The target is the phage head-tail adaptor from Mahella australiensis.

Target sequence: MYWVVKAMDAIDAMIAATNNLIAENPSKISIHRTEYIEDENGGRKKVEITLPPFSGRLVPSAAKPQMVRDEAGGLVRASWTLIAPPEADIRVGSDVEDTFIVNGQTFKVVGVIYRKWHDQAYAIHAEAEVML

Starting binder, an antibody Fv with heavy chain (H:) and light chain (L:), each numbered sequentially from its first residue: VH: QVQLQQSDAELVKPGASVKISCKASGYDIFFEFMHWVKQKPEQGLEWIGYIVPLADLTKYNEKFKGKATLTADKSSSTAYMQLNSLTSEDSAVYFCKMEDGHYWGQGTTLTVSS VL: DIVMTQSQKFMSTSLGNRVSVTCKASQNVDDELAWFQQKPGQSPKTLIYSASNRASGVPDRFTGSGSGTDFTLTINNVQSEDLAEYFCQQSYSEPFTFGGGTKLEIK

The two are predicted to dock like this:
């Protein structure tokens, strides 16, 4: 389609824009994943892994500007958005718990939104809450 | 509960300019493809263009280059379309539309009359 | 520009019937085709995206089919609230052009 401006031509620009946004204030994110799976005997076992790191950007959540008190009694923002490249492996579900640490604080992933253009993701917005 | 609230109807004279707003509530337009669409009776719908603030990307239907200018204000989550050098051919209803979730604004009627 | 043609400008039907609205692209648009419903005095509402996917909240009596150049919106069990104009739009290549619309009347 070298003479036609296809809608998909924007996807590479959007991925690059996401990576540039992350690079302005990056955090190294290592997802710690806890899964509960059924073993061969019908019981449950806990499987924990740490995924390869990726560069992400943690910002206050625009959708939920809630404040909570930390152990020292100070007010901190409870809800955050982790902006990640579209290839990052971030999950939420009843049998999976994804967490990560930024600046000594542990965050739990509570939602995952893919930002898409014509069914192709150009960013992940993972909603996260501070674990106290 | 995303809502796109557009500015009120405008009655203007030929040669003037107008700036139509589209305020998003419930979503951050910084990451959105925000489209603009023109509707005239009996001439149907025309795609004007889109803006994506994240990529600093603005695309226009060639027919509207020089007529329309798309901008956005991240802090107020508001997209804007400015129409210049107005003529009676610009009299129409104008819609904003979010790509994600398929939300439409309520429309802004522009009437250009001497 | 890709020209989107809705050959029937007007259609009439009765409650409970099945109707099909057609849309033809002047060149291949893959499945990058959306259908919109516009009731008198209202903004458009997206019914179908990507040729066959229903938007959230759209009744399952609305179905989209086709790919490439020939597309169909089928409305089963037509209800009185389906009185509207129906438009297609391709989003395969810029500019993202609309069909001319089909007005559905219910007898």
């Amino acid at each position: 389609m070298y003479w036609v401006v296809k809608a998909m031509d924007a996807i590479d620009a959007m991925i690059a824009a996401t990576n540039n946004l992350i690079a302005e204030n990056p955090s190294k994110i290592s997802i710690h994943r806890t899964e509960y799976i059924e073993d061969e005997n019908g019981g449950r076992k806990k499987v924990e892994i740490t995924l390869p790191p990726f560069s992400g950007r943690l910002v206050p959540s625009a959708a939920k500007p809630q404040m909570v008190r930390d152990e020292a009694g100070g007010l901190v923002r409870a809800s955050w958005t982790l902006i990640a490249p579209p290839e990052a492996d971030i999950r939420v579900g009843s049998d999976v718990e994804d967490t990560f640490i930024v600046n000594g604080q542990t965050f739990k992933v509570v939602g995952v939104i893919y930002r898409k253009w014509h069914d192709q993701a150009y960013a992940i917005h993972a909603e996260a809450e501070v674990m106290l | 509960q995303v809502q796109l609230q557009q500015s009120d109807a405008e009655l203007v004279k030929p040669g003037a300019s107008v700036k139509i707003s589209c305020k998003a509530s419930g979503y951050d337009i910084f990451f959105e493809f925000m489209h603009w669409v023109k509707q005239k009776p009996e001439q149907g719908l025309e795609w004007i263009g889109y803006i994506v603030p994240l990529a600093d990307l603005t695309k226009y239907n060639e027919k509207f280059k020089g007529k329309a200018t798309l901008t956005a204000d991240k802090s107020s989550s508001t997209a804007y379309m400015q129409l210049n050098s107005l003529t009676s051919e610009d009299s129409a209803v104008y819609f904003c539309k979010m790509e994600d979730g398929h939300y439409w604004g309520q429309g802004t009627t522009l009437t250009v009359s001497s | 520009d890709i020209v989107m043609t809705q050959s029937q400008k007007f259609m009439s039907t009765s409650l409970g019937n099945r109707v099909s609205v057609t849309c033809k692209a002047s060149q291949n648009v893959d499945d990058e085709l959306a259908w919109f419903q516009q009731k008198p005095g209202q903004s458009p509402k997206t019914l179908i995206y990507s040729a066959s996917n229903r938007a959230s909240g759209v009744p399952d009596r609305f179905t989209g089919s086709g790919s490439g150049t020939d597309f169909t919106l089928t409305i089963n069990n037509v209800q009185s609230e389906d009185l509207a104009e129906y438009f297609c739009q391709q989003s395969y290549s810029e500019p993202f052009t609309f069909g001319g619309g089909t007005k559905l009347e219910i007898k």

Every structure and every binding outcome described here is computed; nothing has been measured at the bench.

What is H:Phe31Leu + L:Ser91His + L:Tyr92Asp likely to do to binding? H:Phe31, in the first heavy-chain CDR loop, packs on the target's Leu21, Ile83 and His125, and its backbone hydrogen-bonds to Tyr122. In the third light-chain loop, L:Ser91 only grazes the target's Ala7 and His118, while L:Tyr92 packs on Lys6 and pairs backbone to backbone with Ala7.

Result: Likely diminish it, and by a large margin in the prediction. The model finds no reliable placement for any of the three new side chains, so the contacts can't say which substitution does the damage. Leucine does lack the aromatic ring that phenylalanine offers this apolar patch, which may contribute. The starting design remains the template.

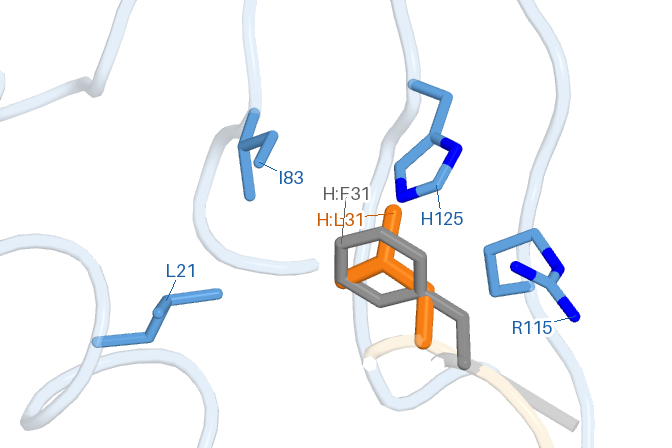
H:Phe31Leu near the target's Leu21, Ile83, Arg115 and His125, with the old side chain in gray, the new one in orange and target residues in blue. In every panel, a dashed line is a polar contact in that particular model; the text follows the consensus of the predictions, so the two can differ.

With respect to the target, is the H:Val52Ile + H:Leu54Ala + L:Tyr92Phe variant predicted to bind more tightly than the template? In the second heavy-chain loop, H:Val52 packs on the target's Met14, and H:Leu54 reaches Met14, Ala17, Leu21 and Tyr122. L:Tyr92 covers Lys6 and holds its backbone pairing with Ala7.

Result: No; predicted binding is far weaker. Again, none of the new residues settles into a trustworthy position. Alanine is much smaller than leucine and would probably leave the apolar surface around Leu21 poorly covered, but three substitutions arrive together and the blame can't be divided. The template is unchanged.

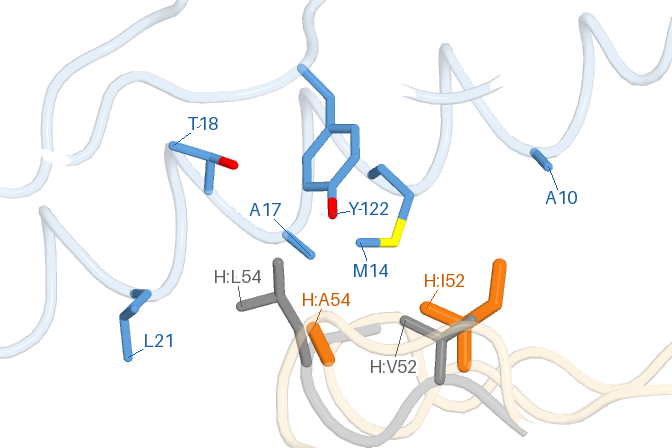
H:Leu54Ala and H:Val52Ile near the target's Ala10, Met14, Ala17, Thr18, Leu21 and Tyr122.

Explain what L:Ser91Lys does to the binding of the binder. The serine sits in the third light-chain loop, making only marginal contact with the target's Ala7 and His118.

Result: It leaves predicted binding about the same. The backbone of L:Lys91 now hydrogen-bonds to the target's His118. Elsewhere, H:Lys59 gains a salt bridge with Asp9, L:Asp30 gains one with Lys6, and L:Tyr92 packs on Val4, but L:Glu94 loses both its backbone pairing and its packing with Val5. Gains and losses may simply offset each other. The substitution is not carried forward.

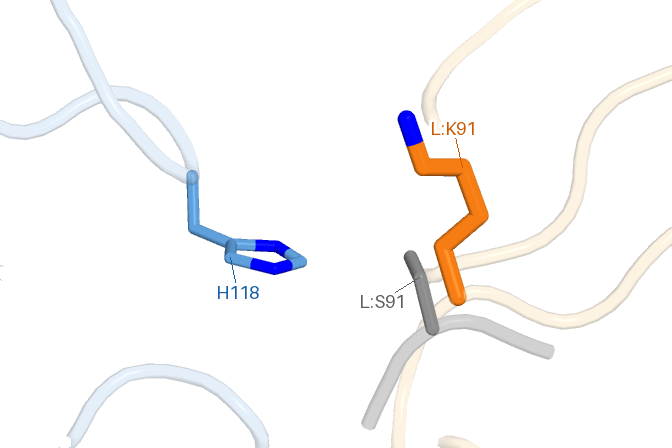
L:Ser91Lys beside the target's His118.

Does H:Glu99Met raise, lower, or preserve binding to the target? H:Glu99 lies in the third heavy-chain loop and packs on the target's Trp117, next to H:Asp100, which forms a salt bridge with Arg115.

Result: The prediction says it lowers it. Methionine keeps no lasting contact with the target, and the neighboring salt bridge from H:Asp100 to Arg115 disappears, as do L:Glu94's contacts with Val5. Swapping an acid for a neutral side chain probably makes this stretch less attractive to the positively charged Arg115. The template keeps its glutamate.

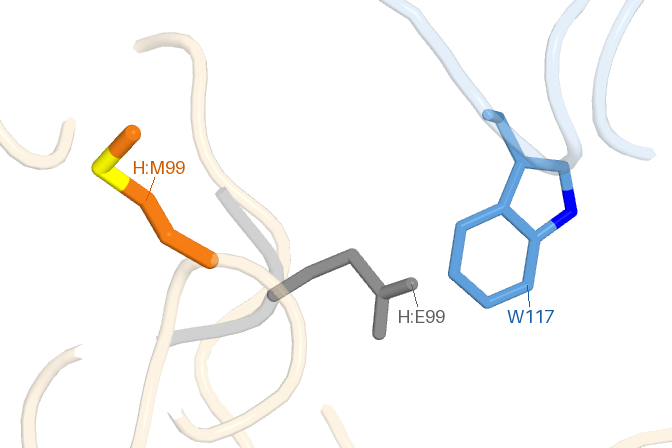
H:Glu99Met beside the target's Trp117.

Does the H:Phe33Pro variant retain, exceed, or fall short of the binding of the template? H:Phe33, in the first heavy-chain loop, packs on the target's Met14, Trp117 and Tyr122.

Result: It roughly retains it, according to the prediction. Proline still packs on Trp117 but gives up Met14 and Tyr122, and nearby H:Leu54 also lets go of Met14. Proline is smaller than phenylalanine yet still apolar, which may be enough beside the tryptophan. With no clear gain, the template stays as it is.

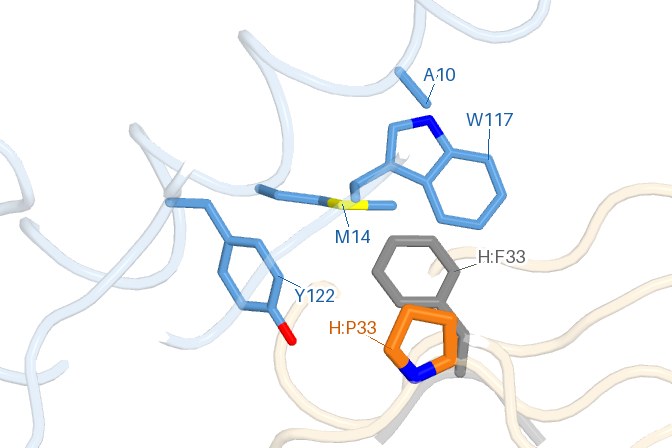
H:Phe33Pro near the target's Ala10, Met14, Trp117 and Tyr122.

Is L:Glu32Gln a gain-of-affinity substitution? L:Glu32, in the first light-chain loop, hydrogen-bonds to the target's His118 and packs against it.

Result: No, predicted affinity is essentially unchanged. Glutamine keeps both contacts, and L:Ser91 adds hydrogen bonds to the same histidine through its backbone and its side chain. Glutamine is nearly the same size as glutamate and also polar, so the negative charge seems to matter little here. The extra hydrogen bonds bring no visible benefit, and the template carries on with glutamate.

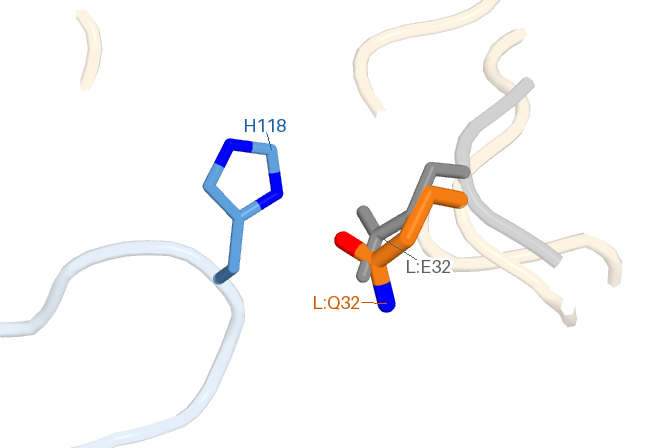
L:Glu32Gln beside the target's His118.

What is H:Tyr50Met + H:Glu99Val + L:Gln27Ile likely to do to binding? H:Tyr50, in the second heavy-chain loop, and H:Glu99 both pack on the target's Trp117. L:Gln27, in the first light-chain loop, has no stable contact with the target.

Result: Likely diminish it, with a large predicted loss. None of the three replacements is placed with confidence. The trio removes an aromatic ring and an acid from the surroundings of Trp117, a plausible source of trouble, though the separate contributions remain unknown. The template is kept.

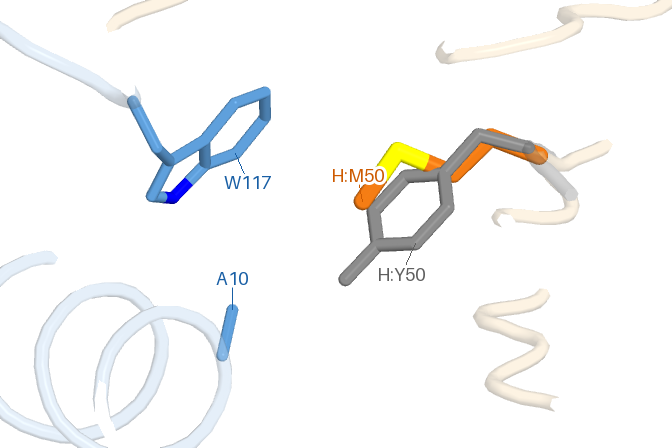
H:Tyr50Met near the target's Ala10 and Trp117.

With respect to the target, is the H:Ala55Val variant predicted to bind more tightly than the template? H:Ala55 follows H:Leu54 in the second heavy-chain loop and comes only lightly against the target's Ala13, Met14 and Ala17.

Result: No; predicted binding is much weaker. Valine does pack on Ala17, and H:Phe31 picks up Tyr122, but H:Leu54 loses Leu21 and Tyr122, and L:Glu94 loses its backbone pairing with Val5. The bulkier valine probably crowds its neighbor out of a better position. The alanine stays in the template.

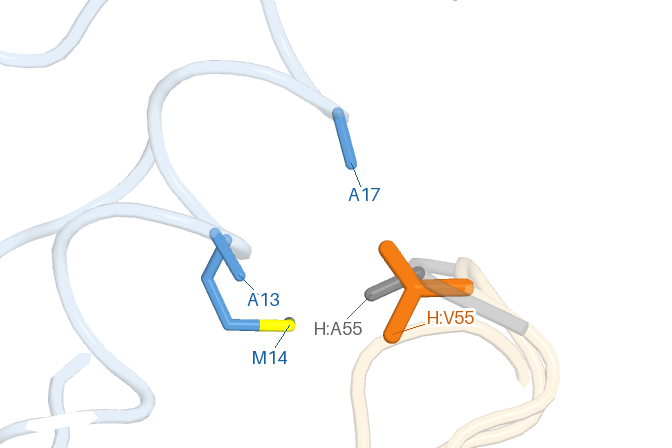
H:Ala55Val near the target's Ala13, Met14 and Ala17.

Explain what H:Glu99Arg does to the binding of the binder. In the template, this glutamate packs on the target's Trp117 beside the salt bridge between H:Asp100 and Arg115.

Result: It impairs predicted binding. The new arginine finds no stable partner on the target, and the H:Asp100 salt bridge is lost, although H:Phe31 now packs on Arg115. Placing a positive charge near the target's own arginine is likely unfavorable. The template does not change.

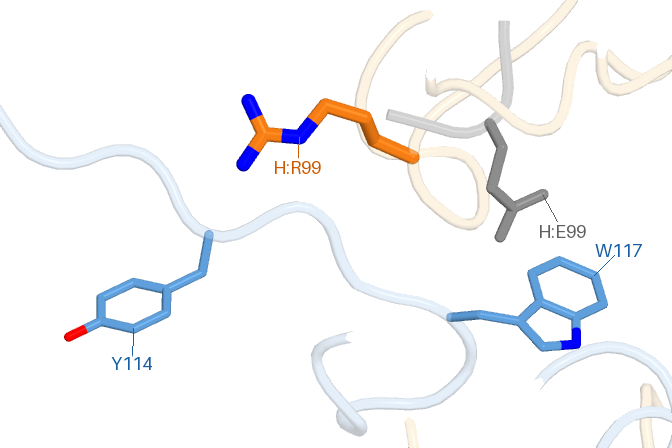
H:Glu99Arg near the target's Tyr114 and Trp117.

Does H:Leu54Asn raise, lower, or preserve binding to the target? H:Leu54 packs on the target's Met14, Ala17, Leu21 and Tyr122.

Result: It lowers it sharply in the prediction. The model offers no dependable position for the asparagine, so its contacts can't be read. A polar side chain is probably a poor match for this largely apolar surface, and here no other substitution shares the blame. Leucine remains in the template.

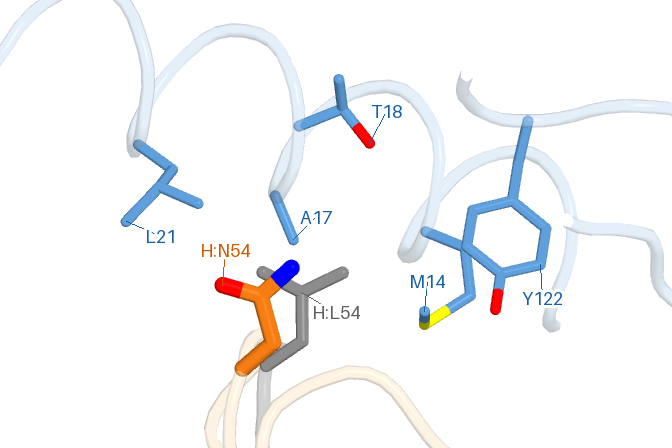
H:Leu54Asn near the target's Met14, Ala17, Thr18, Leu21 and Tyr122.

Does the H:Phe31Leu + H:Tyr50His + L:Tyr92Val variant retain, exceed, or fall short of the binding of the template? H:Phe31 packs on the target's Leu21, Ile83 and His125 and hydrogen-bonds to Tyr122 through its backbone. H:Tyr50 packs on Trp117, and L:Tyr92 on Lys6, with backbone pairing to Ala7.

Result: It falls far short of it, as predicted. All three new side chains lack a reliable placement. Each substitution removes a large aromatic side chain or shrinks it, which may weaken the packing, but the trial can't separate them. The template stands.

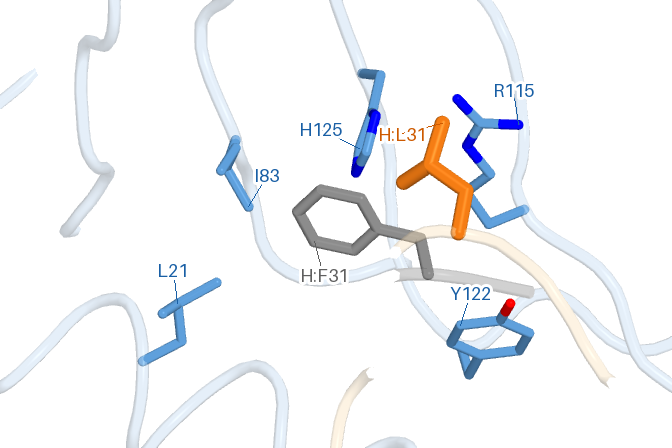
H:Phe31Leu, with the variant laid onto the earlier design's pose, near the target's Leu21, Ile83, Arg115, Tyr122 and His125.

Is L:Tyr92Asp a gain-of-affinity substitution? L:Tyr92 packs on the target's Lys6, and its backbone pairs with that of Ala7.

Result: Yes, affinity improves in the prediction. Aspartate forms a salt bridge with Lys6 and keeps the backbone pairing with Ala7. Opposite charges probably suit this lysine better than the tyrosine ring does. The same substitution was part of the first trial's failed trio, so that failure more likely lies with its companions or the combination. L:Asp92 enters the template.

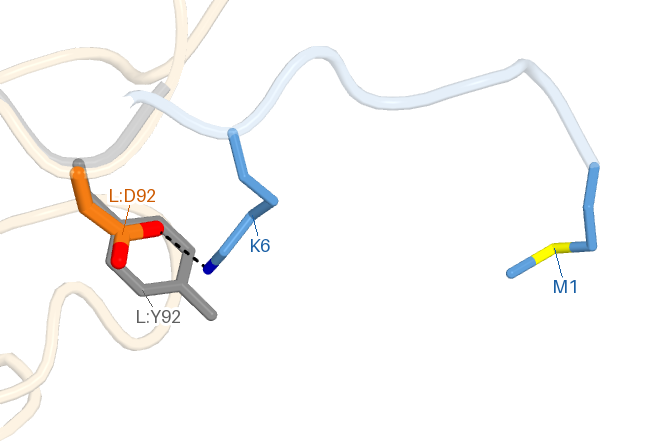
L:Tyr92Asp near the target's Met1 and Lys6.

What is H:Leu54Phe + L:Glu32Asp + L:Ser93Tyr likely to do to binding? In the updated template, H:Leu54 packs on the target's Ala17 and Leu21. L:Glu32 hydrogen-bonds to His118 and packs on it, while L:Ser93 lightly grazes Val4, Val5, Lys6 and Ala7.

Result: Likely enhance it. H:Phe54 packs on Met14, Ala17 and Tyr122, and L:Tyr93 packs on Val4 and Lys6. L:Asp32 still packs on His118 but loses its hydrogen bond, while L:Ser91 gains hydrogen bonds there; H:His35 drops its contact with Trp117. The larger aromatic side chains probably cover more surface, though no single substitution can claim the gain. All three join the template.

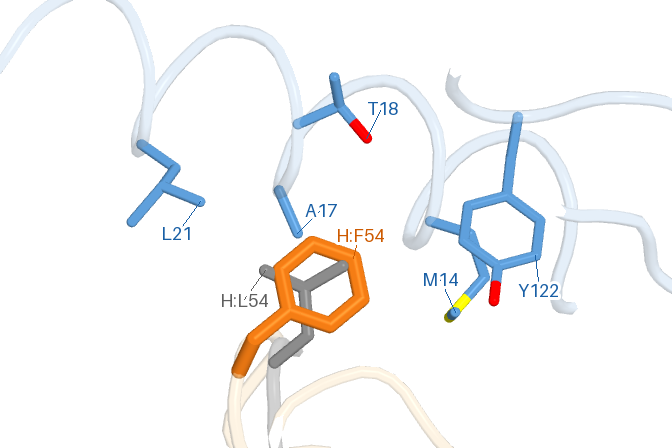
H:Leu54Phe near the target's Met14, Ala17, Thr18, Leu21 and Tyr122.

With respect to the target, is the H:Phe31Leu + H:Phe54Lys + L:Gln27Lys variant predicted to bind more tightly than the template? H:Phe31 packs on the target's Leu21, Ile83 and His125, with backbone hydrogen bonds to Arg115 and Tyr122. H:Phe54 packs on Met14, Ala17 and Tyr122, and L:Gln27 has no stable contact.

Result: No; binding is predicted to be far weaker. H:Leu31 shifts to Ala17, Thr18, Leu21 and Tyr122, keeping only the backbone bond to Tyr122. H:Lys54 holds nothing steadily, and L:Lys27 merely brushes Val4. A charged lysine is probably ill suited to the apolar patch that phenylalanine covered, but the loss belongs to the group. The template is retained.

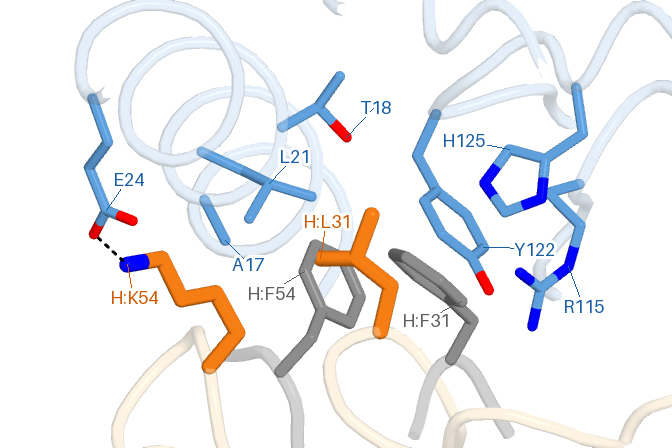
H:Phe31Leu and H:Phe54Lys near the target's Ala17, Thr18, Leu21, Glu24, Arg115, Tyr122 and His125.

Explain what H:Phe33Met does to the binding of the binder. H:Phe33 packs on the target's Met14, Trp117 and Tyr122.

Result: It enhances predicted binding. Methionine packs on Trp117 alone, and L:Asp32 gains a hydrogen bond to His118. Against that, H:Phe31 loses its backbone bond to Tyr122, H:Tyr50 its packing on Trp117, and H:Val52 its packing on Met14. Methionine is apolar and suits the tryptophan, but the contacts don't really explain the improvement. H:Met33 becomes part of the template.

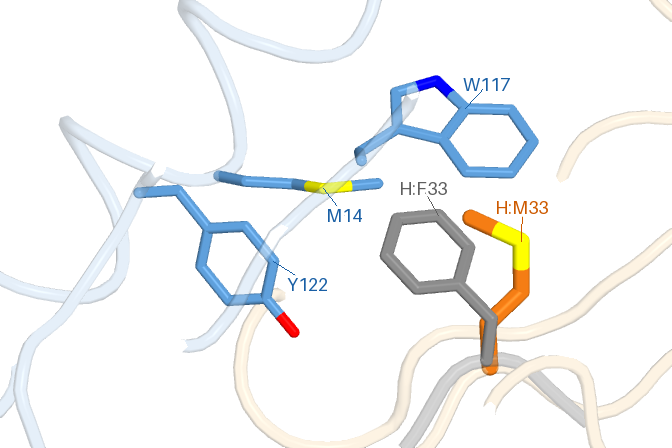
H:Phe33Met near the target's Met14, Trp117 and Tyr122.

Does H:Glu99Ile + L:Asp92Pro + L:Phe96Leu raise, lower, or preserve binding to the target? H:Glu99 packs on the target's Trp117. L:Asp92 has its salt bridge with Lys6 and backbone pairing with Ala7, and L:Phe96, in the same loop, packs on Ala7 and Trp117.

Result: The prediction has it lowering binding by a large margin. H:Ile99 still packs on Trp117 and L:Pro92 keeps the backbone pairing, but the salt bridge to Lys6 is gone and L:Leu96 has no stable contact. L:Asp30 also loses its salt bridge with Lys6, and H:Phe31 trades its backbone bond to Arg115 for one to Tyr122. New packing by H:Met33 on Met14 and L:Glu94 on Ala7 doesn't compensate. Losing negative charge around Lys6 is a likely factor, not a proven one. The template holds.

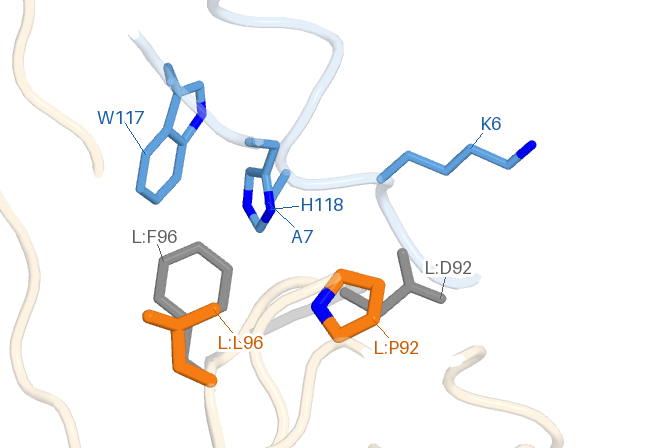
L:Asp92Pro and L:Phe96Leu near the target's Lys6, Ala7, Trp117 and His118.

Does the L:Tyr93Glu variant retain, exceed, or fall short of the binding of the template? L:Tyr93 packs on the target's Val4 and Lys6.

Result: It approximately retains it, by prediction. Glutamate still packs on Val4 but leaves Lys6, and L:Asp30 loses its salt bridge with that lysine. These losses alone would suggest weaker binding, so the contacts don't account for the near tie. The template keeps L:Tyr93.

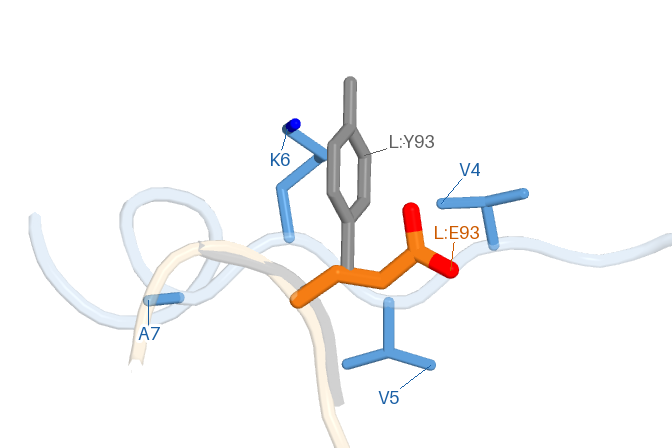
L:Tyr93Glu near the target's Val4, Val5, Lys6 and Ala7.

The overall best design is therefore the template that emerged from the H:Phe33Met trial, and it is predicted to bind far better than the starting binder. It carries H:Phe33Met + H:Leu54Phe + L:Glu32Asp + L:Tyr92Asp + L:Ser93Tyr.

Final binder sequence: VH: QVQLQQSDAELVKPGASVKISCKASGYDIFFEMMHWVKQKPEQGLEWIGYIVPFADLTKYNEKFKGKATLTADKSSSTAYMQLNSLTSEDSAVYFCKMEDGHYWGQGTTLTVSS VL: DIVMTQSQKFMSTSLGNRVSVTCKASQNVDDDLAWFQQKPGQSPKTLIYSASNRASGVPDRFTGSGSGTDFTLTINNVQSEDLAEYFCQQSDYEPFTFGGGTKLEIK

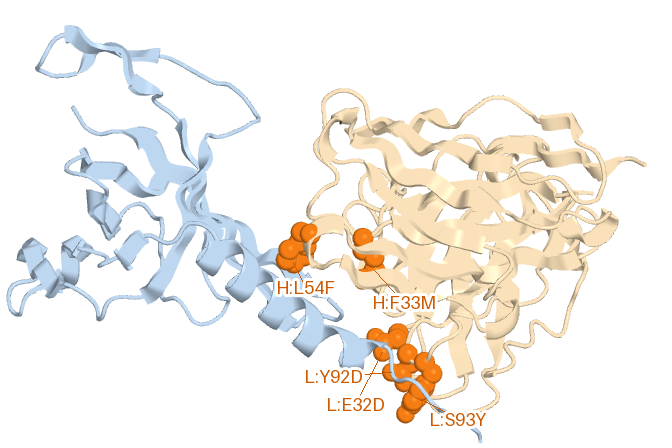
The whole final complex, with the target in pale blue, the binder in pale orange and the side chains that differ from the start as orange spheres.

What does this target want from a binder? The predictions favor a broad apolar side chain at H:54, over the target's Met14, Ala17 and Tyr122. Asparagine does badly there even on its own, and alanine and lysine appear only in failed groups; phenylalanine looks good but arrived with partners. Next door, H:55 is best kept small. H:Phe31 is worth keeping over Leu21, Ile83 and His125, since leucine appears only in losing combinations. H:33 needs something apolar against Trp117: methionine does best, while proline merely holds even.

Around Arg115, the predictions favor acids. H:Asp100 forms a salt bridge there, and replacing neighboring H:Glu99 with methionine or arginine weakens predicted binding. On the light chain, L:Asp92 answers Lys6 with opposite charge, the clearest single-substitution lesson here. L:32 calls for a polar side chain near His118, with some freedom in which one, and L:91 and L:93 also tolerate change. H:Tyr50 and L:Phe96 are prudent to keep, though their replacements were tested only in groups. Above all, the predictions advise against polar or charged side chains on the apolar patch, added bulk at H:55, and positive charge at H:99.